# Reading a minibinder's interface with YabP

The starting design was a 78-residue minibinder modelled against the sporulation protein YabP from Eubacteriales.

Target sequence: MQNDTHTLILEARSSLRISGVKDIGSFSETKIILDTVMGELTVRGEELHVVGLDPDTGDFSMTGKVRSLLYSRFSSRENMIGRLFR

Starting binder: MRVELTFPLGEPPEIFVEFDPDSDWLNLAYFGPDGAILASVNPSRREEDVRRLLAALAQGPEAFARAVREYRERQAAQ

Backbone model:
Amino acid sequence: MQNDTHTLILEARSSLRISGVKDIGSFSETKIILDTVMGELTVRGEELHVVGLDPDTGDFSMTGKVRSLLYSRFSSRENMIGRLFR
Amino acid sequence: MRVELTFPLGEPPEIFVEFDPDSDWLNLAYFGPDGAILASVNPSRREEDVRRLLAALAQGPEAFARAVREYRERQAAQ
């Protein structure tokens, strides 16, 4: 059932469900990097925990306090945003 | 608040979403190929405004820029 669709749903900033995840690139309590059908996704926050990834469907779940979502291979993009939104 | 992004088929986007730690509103940005900000917005907390902006963000840079412009026009008309 994994296809070209990528959907991300964040509930109450603490429960994140994502479809179209191909692999978990890395993870820690402050940063999780996912390889998705829409490119690299970096999730930053606090107390982040992977709940699971269904390899047949690409359905991914995690918990924690999510502070940001970045779709880019270039993590420096976040520094551009910080300057803009201050 | 619930954040929902559904992406159509196409080239991977370069977007950034940041959550205000003390509220439910968002900081949204779309980047161009050289890393320049093509469009950005800190929307109000109105659920309808947030939903429209998030949907446009997932669609692409032109849709997002248009949605941001329309949002700002609505705010200025009040």
């Amino acid at each position: 059932m994994q296809n070209d669709t990528h959907t991300l749903i964040l509930e109450a900033r603490s429960s994140l469900r994502i479809s179209g995840v191909k692999d978990i690139g890395s993870f820690s309590e402050t940063k999780i990097i996912l390889d998705t059908v829409m490119g690299e996704l970096t999730v930053r926050g606090e107390e982040l925990h992977v709940v699971g990834l269904d390899p047949d469907t690409g359905d991914f779940s995690m918990t924690g306090k999510v502070r940001s979502l970045l779709y880019s291979r270039f993590s420096s993009r976040e520094n551009m945003i910080g300057r803009l939104f201050r | 608040m619930r954040v929902e992004l559904t992406f159509p088929l196409g080239e991977p986007p370069e977007i950034f979403v940041e959550f205000d730690p003390d509220s439910d509103w968002l900081n949204l940005a779309y980047f161009g190929p050289d890393g320049a900000i093509l469009a950005s917005v800190n929307p109000s907390r109105r659920e309808e405004d947030v939903r429209r902006l998030l949907a446009a963000l997932a669609q692409g840079p032109e849709a997002f820029a248009r949605a941001v412009r329309e949002y700002r026009e609505r705010q200025a008309a009040q």

The binder's first strand paired through backbone hydrogen bonds with the target stretch from His6 to Ala12, and its second with target Arg67 to Tyr71. Side chains from its second, third and fourth strands met the target's helical residues Arg77, Ile81, Leu84 and Phe85.

All structures and effects on binding here were computed, not measured. Each design was made from the best one so far, called the template, and substitutions always refer to the binder.

## I15V, F16L, S40A and N42S

Binder Ile15 paired with target Tyr71, Phe16 lay against target Ser68, Leu70, Glu78 and Ile81, and Ser40 touched target Phe85. Binder Asn42 had no steady partner.

With these substitutions, the binder was predicted to outbind the starting design, and it became the template. Val15 kept the backbone bond, Leu16 nestled against target Leu70, Ile81 and Leu84, and both Ala40 and Ser42 met target Phe85. Smaller side chains may have fitted this hydrophobic surface better, though none could be credited alone.

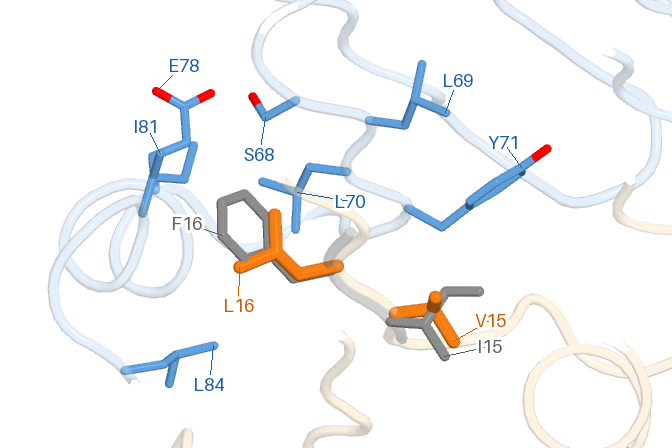
F16L and I15V near target Leu70, Tyr71, Ile81 and Leu84, with old side chains gray, new ones orange and target residues blue. Throughout, dashed lines are the polar contacts of just the one model drawn; the text counts only contacts that most of the models share.

## R2D, T6P, G10N and F31I

Binder Arg2 formed a salt bridge with target Glu11, Thr6 touched target Thr5, Gly10 grazed target Met38, and Phe31 rested on target Arg77 and Met80.

The substitutions greatly reduced predicted affinity, and the template stayed. The variant could not be placed reliably. Aspartate may have repelled target Glu11, and proline, lacking an amide hydrogen, may have disrupted the first strand.

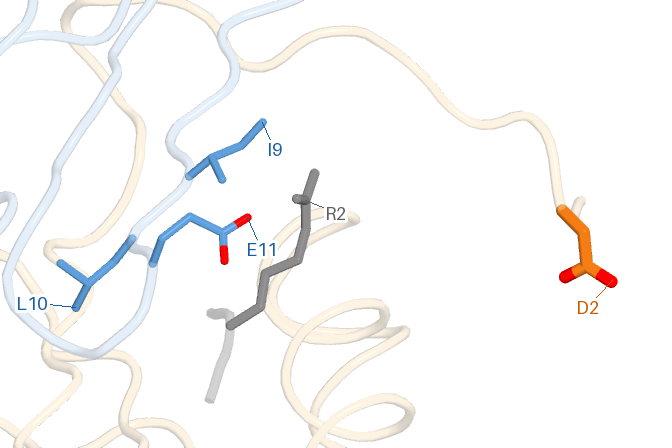
R2D, overlaid on the template's pose, near target Ile9, Leu10 and Glu11.

## W25R and P43I

Neither binder Trp25, in a loop, nor Pro43, in the fourth strand, held steady contact with the target.

The changes helped predicted binding and were carried forward. Neither new residue engaged the target, so direct contacts did not explain the gain. Replacing a proline within a strand may have steadied the binder's sheet.

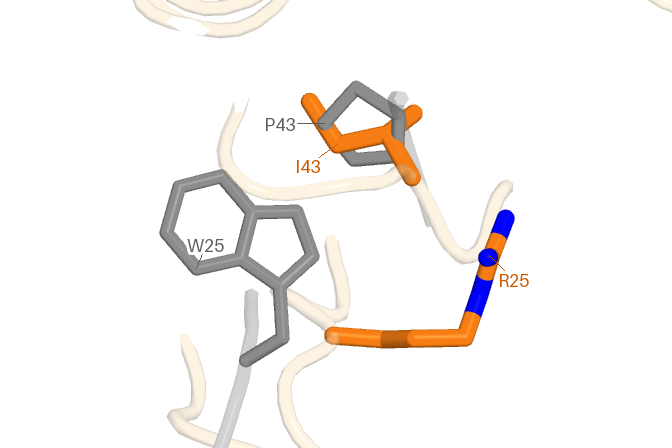
W25R and P43I, with no target residue close enough to draw.

## F7L and E14L

Binder Phe7 sat against target His6, Met38 and Tyr71. Binder Glu14 made a hydrogen bond with target Ser72 and a salt bridge with target Arg77.

With both leucines in place, the modelled binder underperformed the template and was dropped. Leu7 kept the same partners, while Leu14 touched target Ser72 and Arg73 but lost both polar bonds. That loss was a likely cost, although the smaller side chain at position 7 may also have mattered.

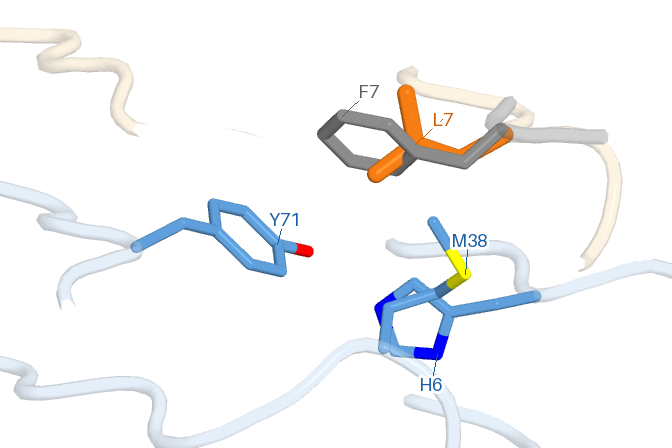
F7L beside target His6, Met38 and Tyr71.

## V15Y and L16D

Binder Val15 paired with target Tyr71, and Leu16 contacted target Leu70 and Ile81.

These substitutions sharply lowered predicted affinity and were rejected. No dependable binding position emerged. Burying a charge against hydrophobic side chains is costly, which made Asp16 a suspect, but the bulky tyrosine could also have crowded the paired strands.

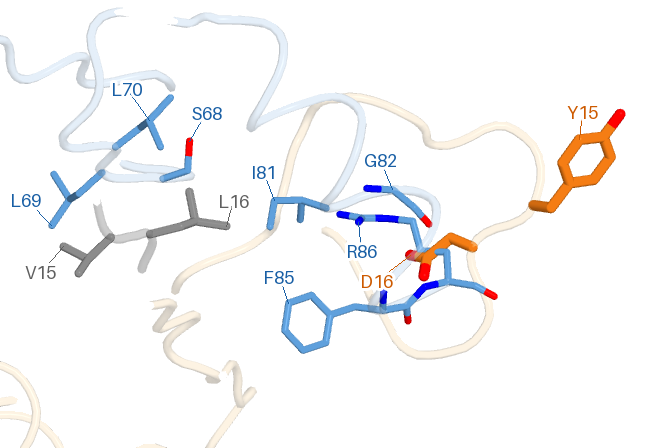
L16D and V15Y, overlaid on the template's pose, near target Leu69, Leu70, Ile81 and Phe85.

## V15I and S42N

These substitutions restored two starting residues. Binder Val15 lay against target Tyr71, and Ser42 against target Phe85.

The changes hurt predicted binding, so the template stood. Both new residues kept those partners, but binder Thr6 and Leu9 lost contacts with target Asp4 to His6. The extra bulk may have shifted the binder subtly.

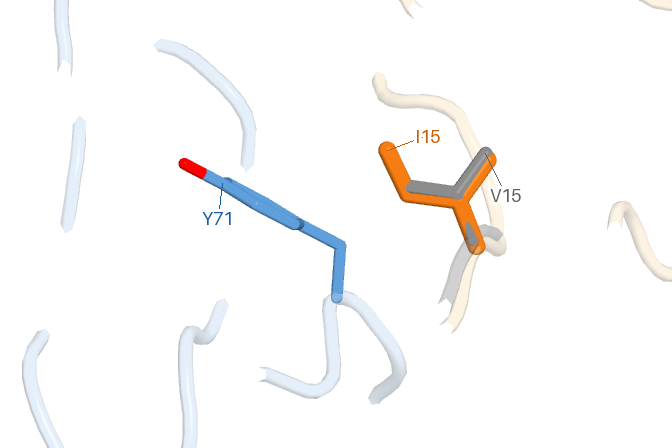
V15I beside target Tyr71.

## V3I, P12E, E14D and V15I

Binder Val3 paired with target Leu10, and Pro12 touched target Met38 and Gly39. Binder Glu14 bonded to target Ser72 and Arg77, while Val15 paired with target Tyr71.

This binder was predicted to roughly match the template, which was retained. All four positions kept their partners, and the shorter Asp14 still made both polar bonds. Largely conserved chemistry probably explained the tie, though opposing effects could have cancelled.

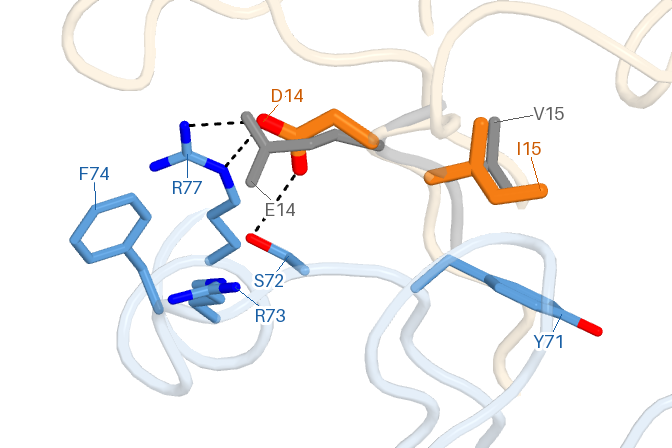
E14D and V15I near target Tyr71, Ser72 and Arg77.

## N27D and S42I

Binder Asn27 and Ser42 both touched target Phe85.

The substitutions strongly reduced predicted affinity and were discarded. Asp27 stayed against the target's ring, whereas Ile42 lost steady contact. A negative charge probably suited that nonpolar surface poorly, and the branched isoleucine may not have fitted where serine had.

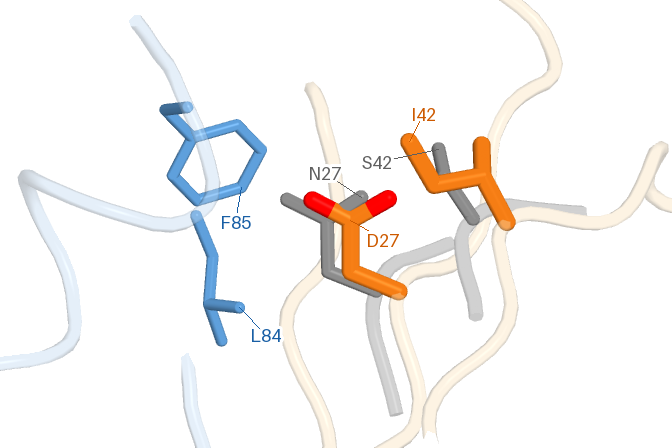
N27D and S42I near target Leu84 and Phe85.

## L9V, P12R, P21S and I37L

Binder Leu9 reached target Asp4, Thr5, His6, Val37 and Met38. Binder Pro12 touched target Met38 and Gly39, Pro21 met target Arg86, and Ile37 met target Met80.

The changes badly hurt predicted binding, leaving the template in place. Val9 kept only target Asp4 and Thr5, Arg12 and Ser21 merely brushed the target, and Leu37 moved to target Leu84. Shortening position 9 and removing two rigid prolines plausibly loosened the binder's loops.

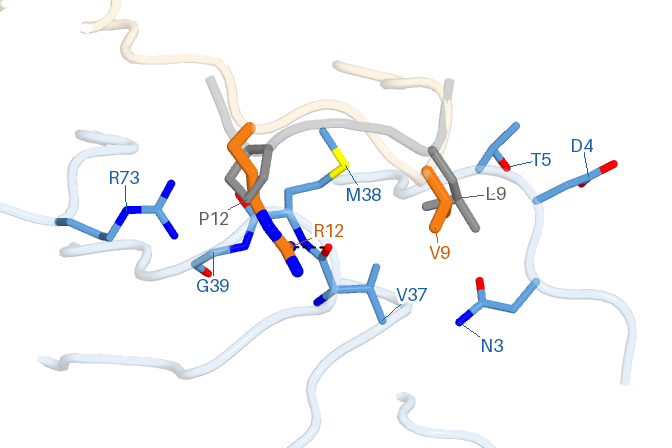
L9V and P12R near target Asp4, Thr5, Val37, Met38 and Gly39.

## R2T and L16K

Binder Arg2 lay along target Ile9 and formed its salt bridge with Glu11. Binder Leu16 contacted target Leu70 and Ile81.

With these substitutions, the binder was expected to underperform the template and was set aside. Thr2 lost the salt bridge. Lys16 kept the hydrophobic contacts and bonded to the backbone of target Glu78. Its long chain may have partly mimicked leucine while bringing an unwelcome charge.

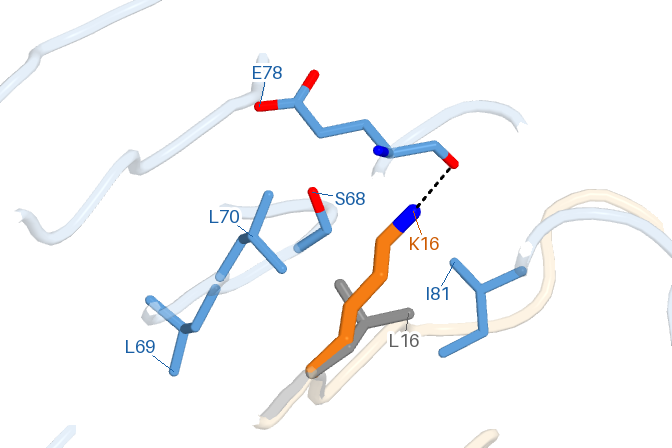
L16K near target Leu70, Glu78 and Ile81.

## I37V and L53T

Binder Ile37 touched target Met80, while Leu53, in the binder's helix, had no steady target contact.

The substitutions enhanced predicted affinity, giving a new template. Val37 of the binder now met target Leu84, and Thr53 remained off the interface. Valine may have fitted the target's helix more comfortably, but an indirect effect of Thr53 was also possible.

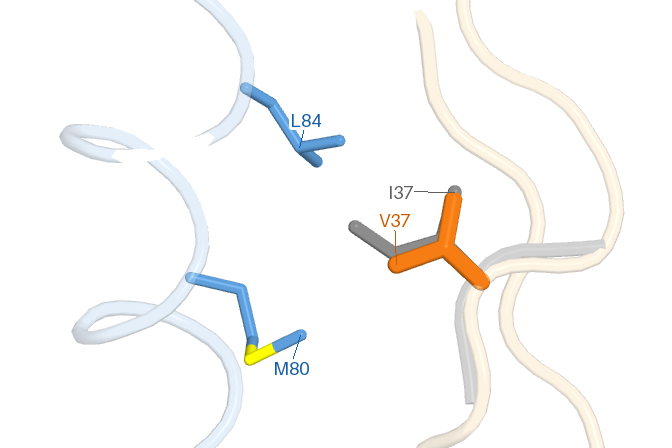
I37V near target Met80 and Leu84.

## R2F, P13I, L16W and S42Y

Binder Arg2 bonded to target Glu11, Pro13 touched target Met38, and Leu16 met target Leu70 and Ile81. Binder Ser42 only grazed target Phe85.

These changes severely hurt predicted binding and were not kept. Phe2 lost the salt bridge, yet Ile13 gained a backbone bond to target Met38, Trp16 spread to target Ser68 and Glu78, and Tyr42 lay against target Phe85. Wider contact did not mean better fit: the large rings may have displaced the binder, whose Val3 and Pro12 lost packing.

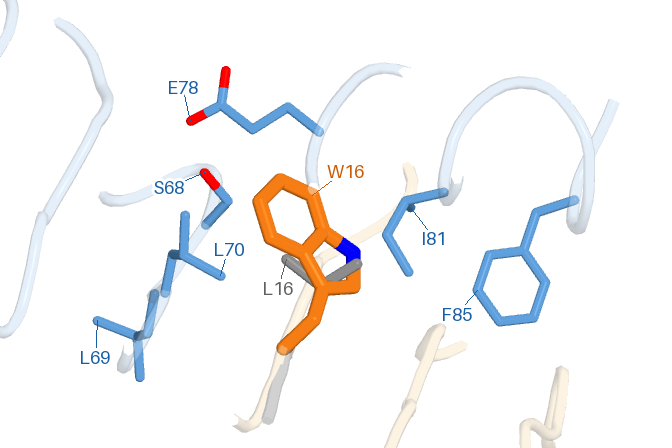
L16W near target Ser68, Leu70, Glu78 and Ile81.

## V15I and R45I

Binder Val15 paired with target Tyr71, and Arg45 sat close to the like-charged target Arg13.

With both isoleucines in place, the modelled binder fell far below the template and was rejected. Ile15 kept its contacts, and Ile45 made no steady ones. Binder Leu9 slipped off target Val37 and Met38, but the local contacts did not explain so large a loss.

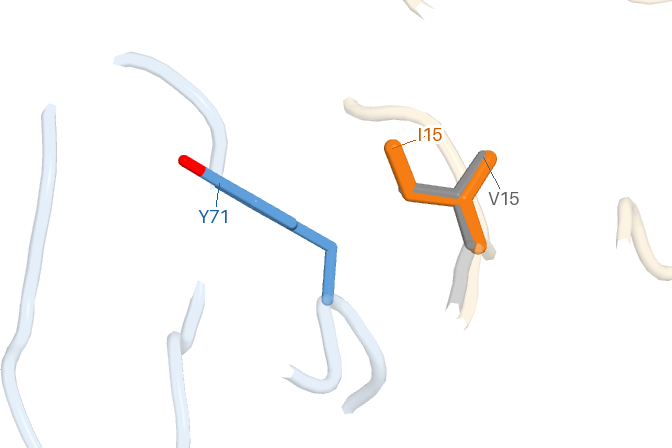
V15I next to target Tyr71.

## L9V and L28K

Binder Leu9 contacted target Asp4, Thr5, Val37 and Met38, while Leu28, in the third strand, barely reached target Phe85.

The substitutions greatly reduced predicted affinity, and the template remained. The modelled placement was unreliable. Valine may again have been too short, and lysine may have disturbed the binder's own hydrophobic packing.

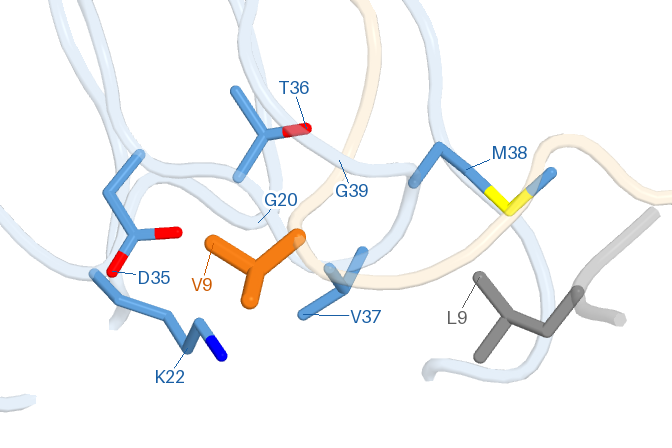
L9V, overlaid on the template's pose, near target Val37, Met38 and Gly39.

## D20F and D34Q

Binder Asp20 lightly touched target Phe85 and Arg86, and Asp34 grazed target Arg77.

The changes hurt predicted binding heavily and were dropped. Phe20 found no steady partner, Gln34 stayed marginal, and binder Glu18 lost its salt bridge to target Arg86. Removing two acids near target arginines may have weakened electrostatic attraction.

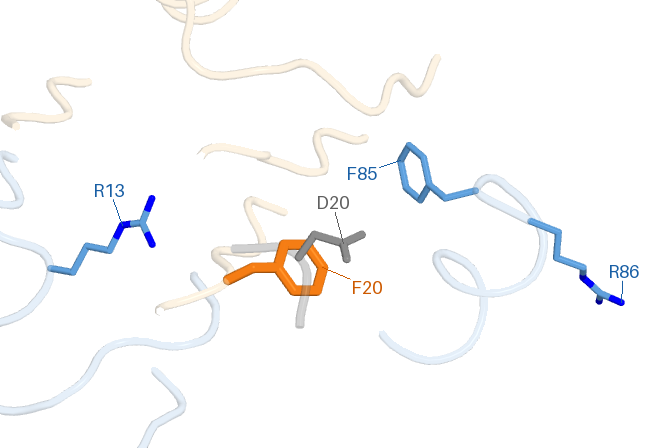
D20F near target Arg13, Phe85 and Arg86.

## E14D and V15I

Binder Glu14 bonded to target Ser72 and Arg77, and Val15 paired with target Tyr71.

With this pair in place, the binder was predicted to underperform the template, which stayed. Both positions kept their contacts, although binder Thr6 and Leu9 lost some packing. The same pair had appeared in a neutral design, so its effect seemed to depend on the surrounding sequence.

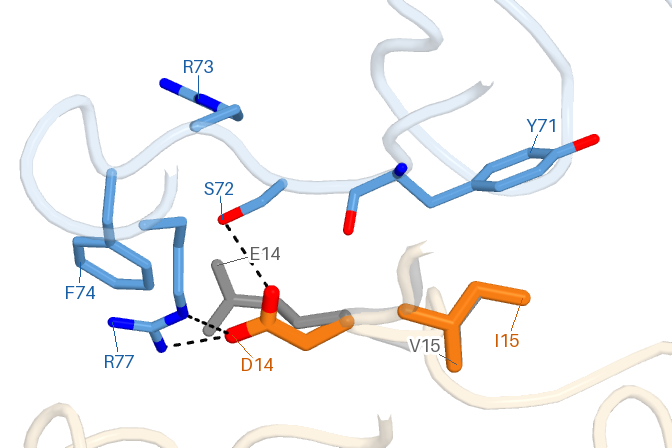
E14D and V15I beside target Tyr71, Ser72 and Arg77.

## What YabP wants from a binder

The best design carried I15V, F16L, W25R, I37V, S40A, N42S, P43I and L53T. It had a confidently modelled interface and far better predicted binding than the start.

Final binder: MRVELTFPLGEPPEVLVEFDPDSDRLNLAYFGPDGAVLAAVSISRREEDVRRTLAALAQGPEAFARAVREYRERQAAQ

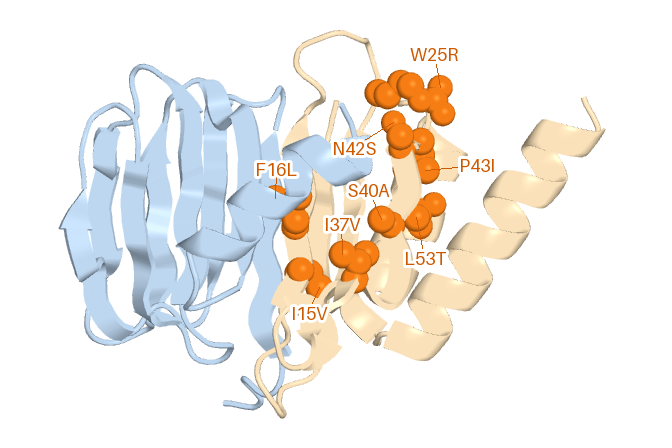
The final complex, with the target pale blue, the binder pale orange and side chains that differ from the start as orange spheres.

The predictions favored keeping both strand pairings, through binder positions 1 to 7 and 15 to 19, with Leu9 reaching target Val37 and Met38. They favored complementary charges: binder Arg2 against target Glu11, an acid at position 14 against target Arg77, and Glu18 near target Arg86.

Against the target's hydrophobic Leu70, Ile81, Leu84 and Phe85, they favored modest, uncharged side chains: binder Leu16, Asn27, Val37, Ala40 and Ser42. Beside target Tyr71, no design improved on binder Val15.

Predicted binding fell in designs with charge or tryptophan at binder position 16, an acid at 27, more bulk at 42, a shorter residue at 9, or no arginine at 2. Because substitutions always came in groups, these preferences remained inferences about individual positions.